Student: The target is a type II toxin-antitoxin system RelE/ParE family toxin from Nitrospirillum amazonense: MLNLYFLPVAQSEIEAARQWYDDQLPDLGTRFLIAVDGVLARIQENPQQFPVVRAVSRRAIINGFPYALYFKVSGGNVYVTGCVHMRRHPRRWRR

The starting design is a minibinder of 83 residues: MKQEEFIKELKRIVKKVKEKGEVDEESYKELDKLFESGSPIGFMLFVNLLRKEGLENVEVSEEIYKKLYKYNKKFLRLKRKLR

Predicted starting complex, target first:
């Protein structure tokens, strides 16, 4: 199982999403983090199950939420590089 | 460890920390065991559960903070008590 690290921007994006969901309904931010946890476990077990979307970056959709984790594998480690809302601003990915 | 069991244990520890008003050595040892066997995002989950109970009411010594830092090097920060 690979070691996993978060870049500062990814940490900030996960926290922002968590806060936004907690503002919507009680426990929703916690449910978001639990979903993130599930995807992280799958990434650590087999990162190749997730498609490459840009150069060496891979994308894993967070089950039950319109967010995706972006990550890369380097030197036998997983680096989570982002946590971005899908479809709200498609221009960030269509450029 | 199953995610449901992990969450149940984490909630139990959070309740004890809230009742004590601090992350003491006993709580640290329980967290350490749980985080080593569990989620890479476990410390963030722990802080989030504490936030619902009021983070300003929970203190941690510098020593215990340093021990926990390995689980969340760049993540959320607990309020530390200066010594």
């Amino acid at each position: 199982m690979l070691n996993l690290y978060f870049l500062p921007v990814a940490q900030s994006e996960i926290e922002a999403a968590r806060q936004w969901y907690d503002d919507q309904l009680p426990d929703l931010g916690t449910r978001f983090l639990i979903a993130v946890d599930g995807v992280l476990a799958r990434i650590q077990e087999n990162p190749q199950q997730f498609p490459v979307v840009r150069a060496v970056s891979r994308r894993a959709i967070i089950n039950g939420f319109p967010y995706a984790l972006y990550f890369k594998v380097s030197g036998g480690n997983v680096y989570v590089t982002g946590c971005v809302h899908m479809r709200r601003h498609p221009r960030r990915w269509r450029r | 460890m199953k995610q449901e069991e992990f969450i149940k244990e984490l909630k139990r520890i959070v309740k004890k920390v809230k009742e004590k008003g601090e992350v003491d050595e006993e709580s640290y040892k329980e967290l350490d065991k749980l985080f080593e066997s569990g989620s890479p995002i476990g410390f963030m989950l722990f802080v989030n559960l504490l936030r619902k109970e009021g983070l300003e009411n929970v203190e941690v010594s510098e020593e215990i903070y340093k021990k926990l830092y390995k689980y969340n090097k760049k993540f959320l920060r607990l309020k530390r008590k200066l010594r």

How does it sit on the target?

Tutor: The structures and the shifts in binding all come from computation, with nothing measured. The binder's third helix lays Met44 against target Ile14 and Leu33, and Leu45 against Leu33. Further along, Asn48 hydrogen bonds to target Arg18 and Thr30, Arg51 lies near Arg18, and Lys52 pairs with target Asp27.

In the preceding binder loop, Pro40 and Ile41 cover the patch around target Leu40, while Ser39 hydrogen bonds to target Asp37. From the first helix, Gln3 and Ile7 meet target Ile34. A later binder loop, Lys74 to Leu76, rests by target Phe6, Gln11 and Glu15.

Student: What does Arg51Lys do in the binder's third helix?

Tutor: Predicted binding is reduced, so the starting design remains the running best. Arg51 sits near the like charge of target Arg18. Lysine keeps that neighbor and adds a salt bridge to target Glu15, while binder Ile41 gains packing on target Phe6 and Leu33. These changes look helpful, so the contacts don't explain the loss.

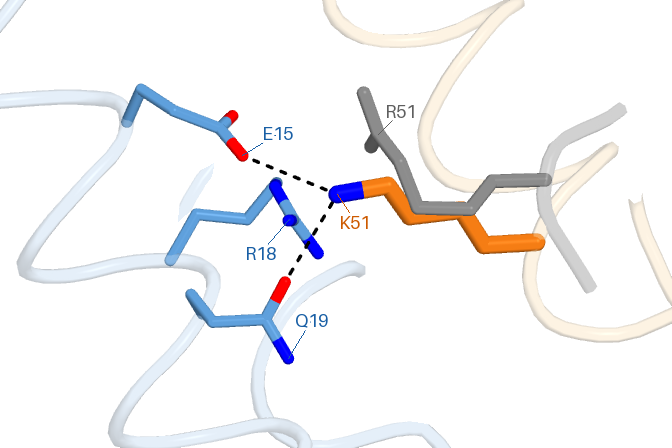
Arg51Lys near target Glu15, Arg18 and Gln19, with the old side chain gray, the new one orange and target residues blue. The close-ups each come from a single predicted structure, whose polar contacts are dashed; the text counts only contacts that most of the models share.

Student: And Pro40Gly, in the loop before that helix?

Tutor: It is about level with the running best by the score. Proline rests against target Leu40 and Gln44, whereas glycine, lacking a side chain, only grazes target Phe6. The ring's packing therefore seems dispensable, but removing it brings no gain, and Pro40 stays.

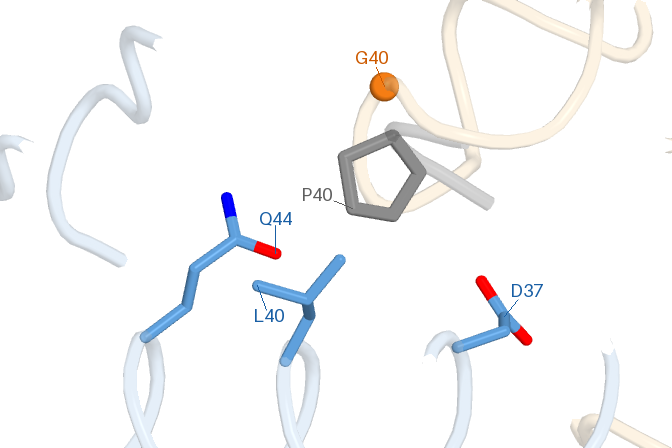
Pro40Gly beside target Asp37, Leu40 and Gln44.

Student: How does Ile41Asn fare next door?

Tutor: This variant is inferior by the score and is dropped. Isoleucine lies against target Val36, Asp37 and Leu40. Asparagine keeps the latter two and gains a backbone hydrogen bond to Asp37, which binder Leu45 now touches too, but it loses Val36. A polar amide is probably a poor cover for this largely nonpolar patch.

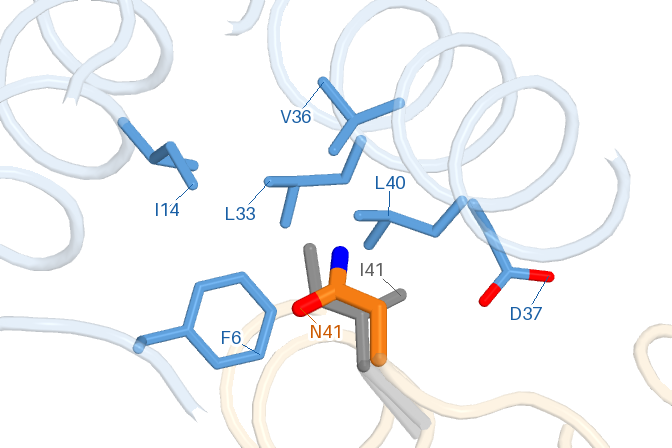
Ile41Asn among target Phe6, Ile14, Leu33, Val36, Asp37 and Leu40.

Student: What about Lys74Gln, in the later loop?

Tutor: Predicted binding is essentially unchanged, and lysine is retained. Its backbone hydrogen bond to target Gln11 gives way to a faint touch, while binder Arg51 picks up a salt bridge to target Glu15. Either that hydrogen bond matters little or the new pairing offsets its loss.

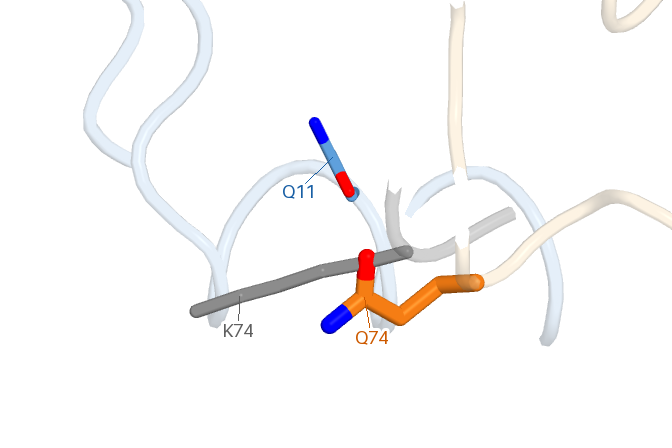
Lys74Gln by target Gln11, with the old binder laid onto the new pose.

Student: What happens with Leu76Asn in the same loop?

Tutor: It reduces predicted binding, so leucine stays. Leu76 leans on target Glu15, but the asparagine variant cannot be placed reliably on the target, leaving no new contacts to interpret. Losing nonpolar character here may unsettle the loop, though that is only an inference.

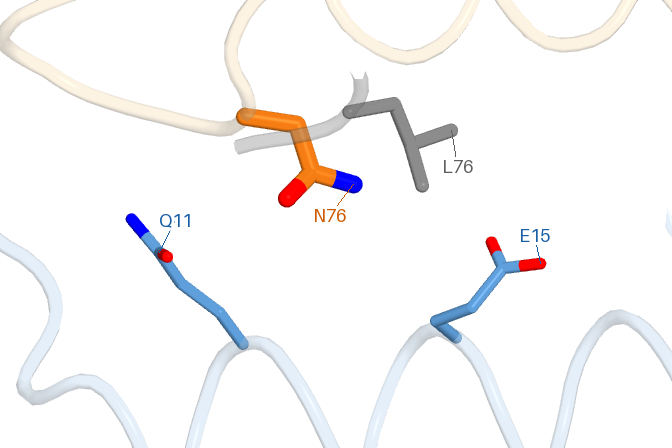
Leu76Asn with target Gln11 and Glu15.

Student: Back on the third helix, what comes of Lys52Tyr?

Tutor: The score puts it roughly even with the running best, and it isn't adopted. The salt bridge to target Asp27 is traded for packing on Pro26 and Asp27. Binder Ile41 also gains target Phe6 and Leu33, and binder Leu49 meets target Thr30. The added packing may just repay the lost charge pair.

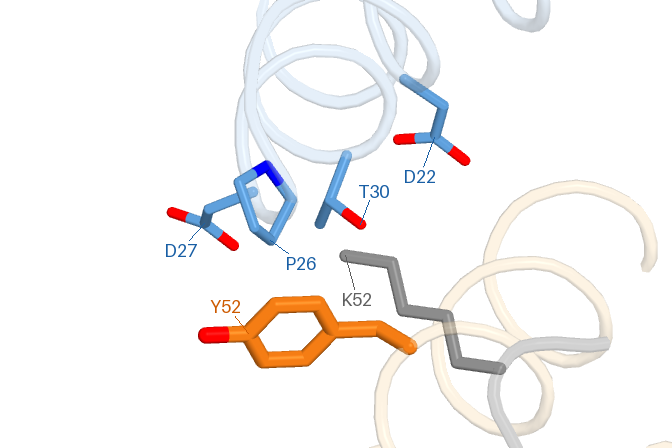
Lys52Tyr near target Asp22, Pro26, Asp27 and Thr30.

Student: How does the loop mutation Phe75His turn out?

Tutor: Predicted binding stays about the same. Phenylalanine contacts target Phe6 and Gln11, with a backbone hydrogen bond to Gln11. Histidine makes no lasting contact, although binder Arg51 gains a salt bridge to target Glu15. Phe75 is kept, but may contribute less than its contacts suggest.

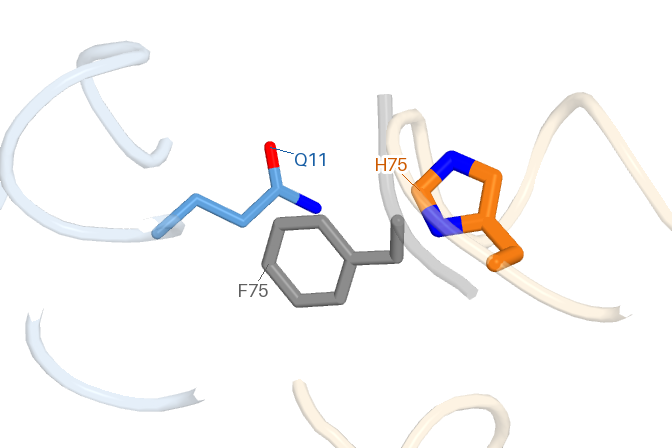
Phe75His by target Gln11, with the old binder superimposed on the new pose.

Student: And Leu76Met?

Tutor: It is comparable by the score, so the running best stands. Methionine loses leucine's packing on target Glu15 and finds no consistent partner instead. That suggests the Glu15 contact is expendable, and that its loss alone would not account for the asparagine result.

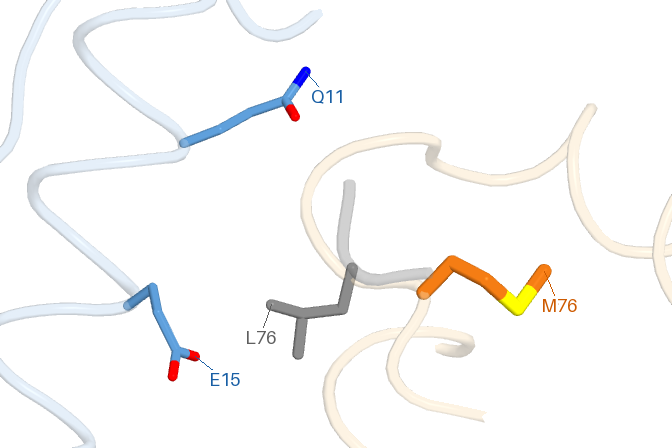
Leu76Met alongside target Gln11 and Glu15.

Student: What does an aromatic ring do there, with Leu76Phe?

Tutor: It leaves predicted binding more or less unchanged, and Leu76 remains. The ring merely brushes target Gln11, where leucine rests on Glu15. Since leucine, methionine and phenylalanine perform alike and asparagine falls behind, a sizable nonpolar side chain may matter more than any particular target contact.

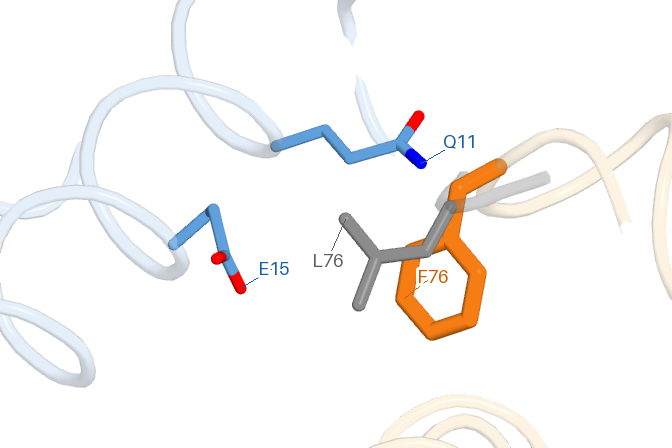
Leu76Phe next to target Gln11 and Glu15.

Student: What about Asn48Phe, on the third helix?

Tutor: That variant is far inferior by the score and is discarded. Asparagine hydrogen bonds to target Arg18 and Thr30 while lying against Arg18 and Leu33. With phenylalanine, no dependable bound arrangement emerges. The ring cannot make those hydrogen bonds, and is probably too bulky for this polar site.

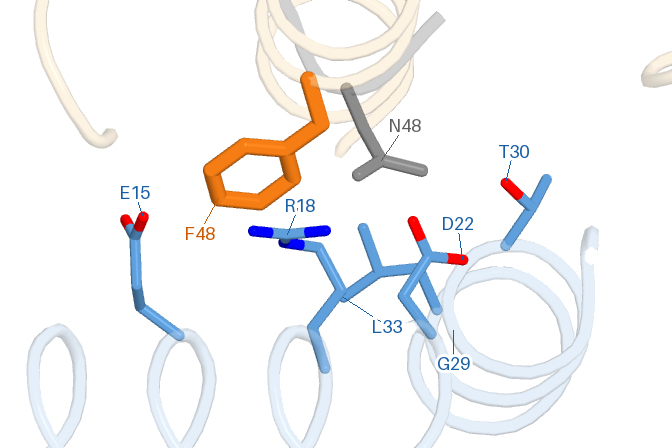
Asn48Phe among target Glu15, Arg18, Asp22, Gly29, Thr30 and Leu33.

Student: How does Phe75Thr compare with the running best?

Tutor: The two are about equal by the score, so nothing is carried forward. Threonine still reaches target Phe6 but gives up the packing and backbone hydrogen bond with Gln11. Together with histidine, it suggests that this loop position needs neither a large ring nor a hold on Gln11.

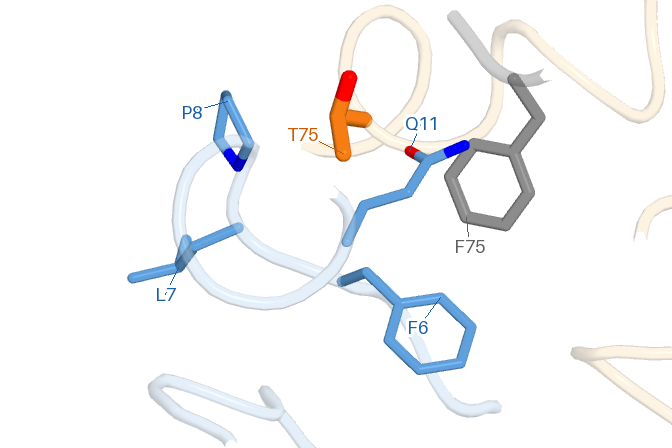
Phe75Thr near target Phe6, Leu7, Pro8 and Gln11, with the old binder overlaid on the new pose.

Student: Over on the first helix, what is the effect of Gln3Thr?

Tutor: Predicted binding is reduced, and glutamine stays. Gln3 hydrogen bonds to target Asp37 and to the backbone of target Ile34. Threonine only rests against Ile34. It is polar too, but its hydroxyl sits close to its own backbone, probably out of reach of those partners.

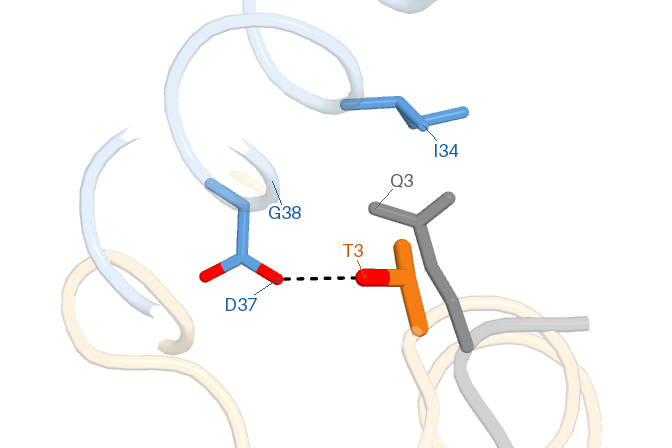
Gln3Thr facing target Ile34, Asp37 and Gly38.

Student: And Leu45Ile, on the third helix?

Tutor: Predicted binding is improved, making this variant the new running best. Leucine contacts target Leu33, while isoleucine contacts both Leu33 and Asp37. Nearby, binder Ile41 adds packing on target Phe6 and Leu33. Moving the branch closer to the backbone seems to give a snugger fit at the same size. The Ile41 contacts are unlikely to be the whole reason, since they also appear with Arg51Lys and Lys52Tyr.

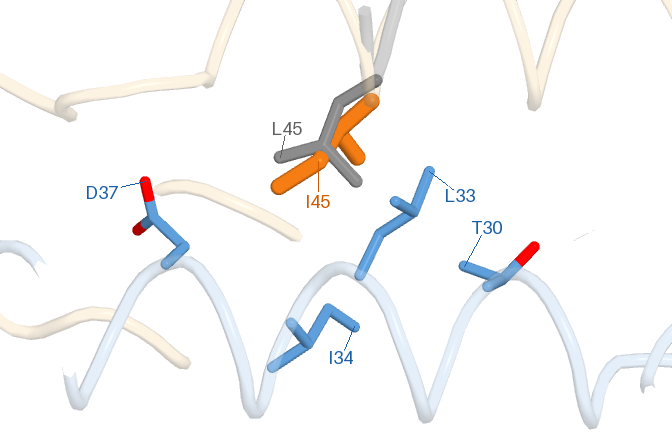
Leu45Ile with target Thr30, Leu33, Ile34 and Asp37.

Student: With Ile45 in place, what does Gln3His do?

Tutor: It roughly ties by the score, so Gln3 is retained. Histidine preserves the hydrogen bonds to target Asp37 and the Ile34 backbone, adds one to the Gly38 backbone, and nestles against these residues. Binder Pro40 gains target Leu4 and binder Leu49 gains target Thr30, but binder Ile41 leaves Leu33 and Lys74 loses its bond to Gln11. Set beside threonine, this suggests that reaching the hydrogen bond partners is what counts.

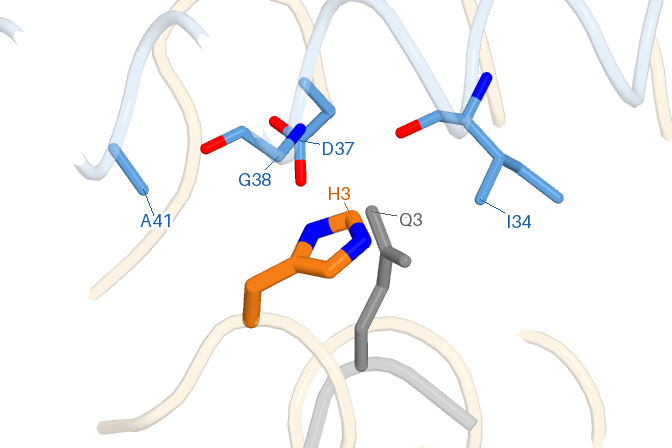
Gln3His beside target Ile34, Asp37, Gly38 and Ala41.

Student: How does Ile45Tyr do?

Tutor: Predicted binding is sharply reduced, and isoleucine stays. Ile45 fits against target Leu33 and Asp37, whereas the tyrosine variant has no trustworthy placement. A long aromatic side chain plausibly needs more room than there is between the binder and target helices.

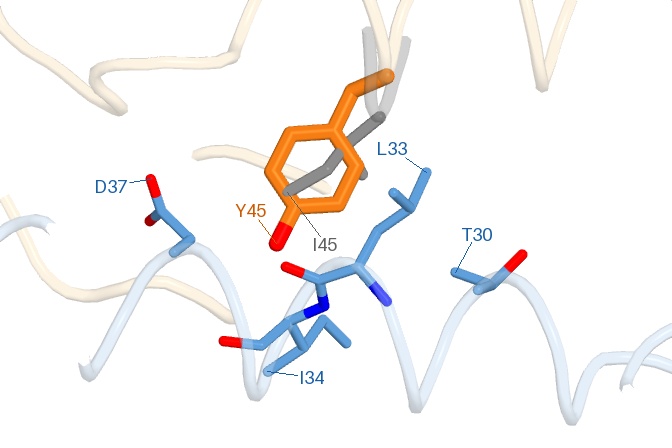
Ile45Tyr near target Thr30, Leu33, Ile34 and Asp37.

Student: And Ile45Gln?

Tutor: It too is far inferior by the score and is set aside. How it sits is too uncertain to say what replaces isoleucine's packing on target Leu33 and Asp37. Glutamine is slimmer than tyrosine, so bulk alone is an unlikely explanation for both. The site appears to favor a side chain that is compact and nonpolar.

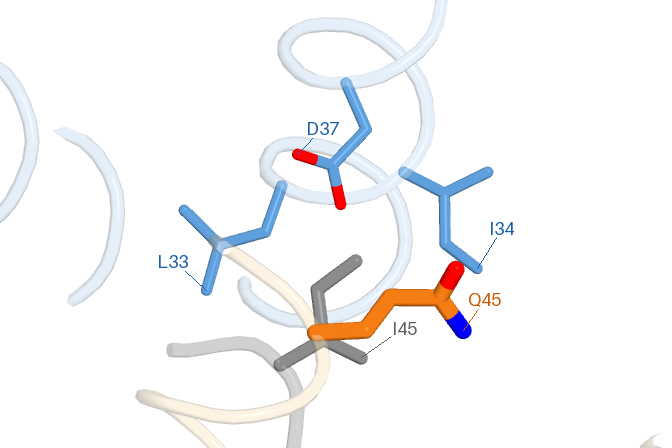
Ile45Gln by target Leu33, Ile34 and Asp37.

Student: What comes of Arg51Ile, further along that helix?

Tutor: There is no real change in predicted binding, so Arg51 remains. Isoleucine removes the positive charge near target Arg18 but has no stable target contact. Binder Lys52 switches its salt bridge from target Asp27 to Asp22, and binder Gln3 loses its bond to target Asp37. Arginine thus seems inessential, which leaves the loss with lysine unexplained.

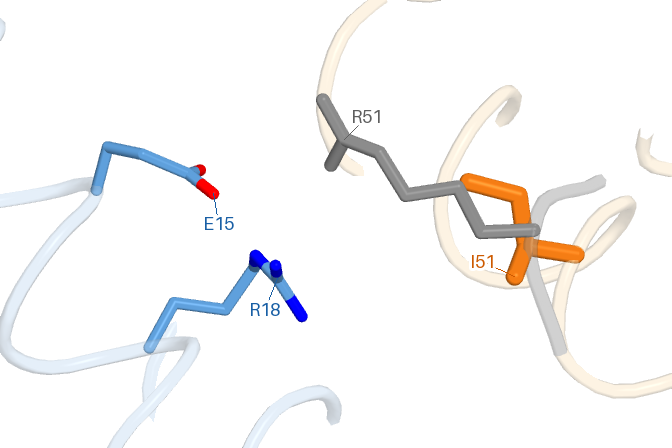
Arg51Ile alongside target Glu15 and Arg18.

Student: What happens with Asn48Gln?

Tutor: This variant is far superior by the score and becomes the running best. Glutamine keeps asparagine's hydrogen bonds to target Arg18 and Thr30 and its packing on Arg18 and Leu33, then adds a hydrogen bond to Asp22 and packing on Thr30. Binder Lys52 trades target Asp27 for a salt bridge to Asp22 and a hydrogen bond to the Pro26 backbone, while binder Pro40 gains target Leu4. The extra methylene probably lets the same amide join a wider polar network, something phenylalanine cannot do.

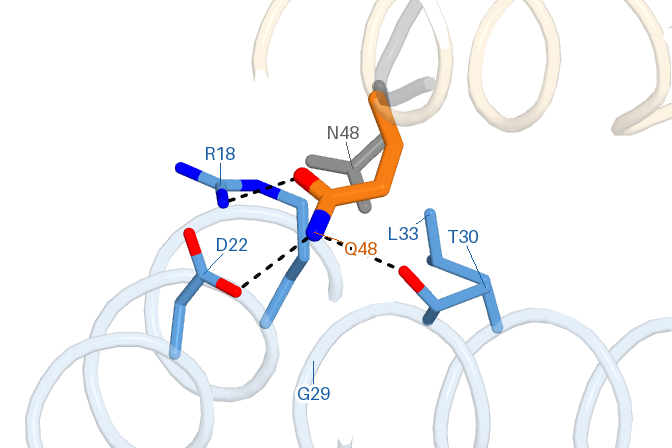
Asn48Gln among target Arg18, Asp22, Gly29, Thr30 and Leu33.

Student: Which design is best overall?

Tutor: The one carrying Leu45Ile + Asn48Gln. Its predicted binding is greatly improved over the start, and its interface is modelled with confidence. Its sequence is: MKQEEFIKELKRIVKKVKEKGEVDEESYKELDKLFESGSPIGFMIFVQLLRKEGLENVEVSEEIYKKLYKYNKKFLRLKRKLR

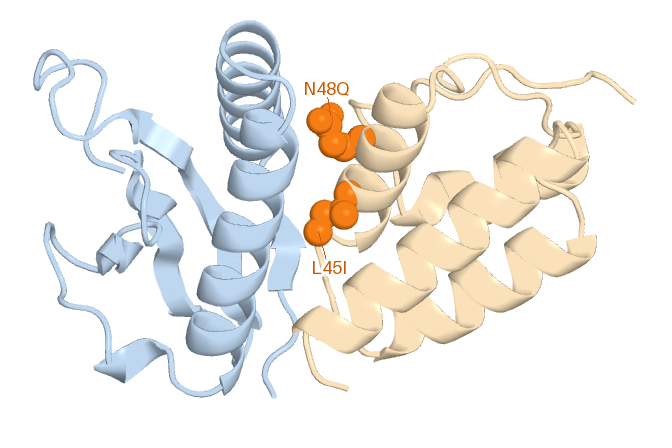
The whole final complex, with the target pale blue, the binder pale orange and the Leu45Ile + Asn48Gln side chains as orange spheres.

Student: So what does this target want from a binder?

Tutor: The predictions favor a closely fitted nonpolar core around target Leu33, Val36 and Leu40, supplied by binder Ile41 and Ile45, with the untested Met44 alongside. Next to it, they favor glutamine at binder position 48, long enough to link target Arg18, Asp22 and Thr30. At binder position 3, glutamine or histidine serves to hydrogen bond with target Asp37 and the Ile34 backbone.

Binder positions 40, 52, 74 and 75 tolerate the replacements tried, and 76 accepts several large nonpolar side chains. The predictions argue most strongly against tyrosine or glutamine at 45 and phenylalanine at 48, and also against asparagine at 41 or 76, threonine at 3 and lysine at 51. The predicted gains come from keeping the chemistry of a central side chain while adjusting its shape or reach.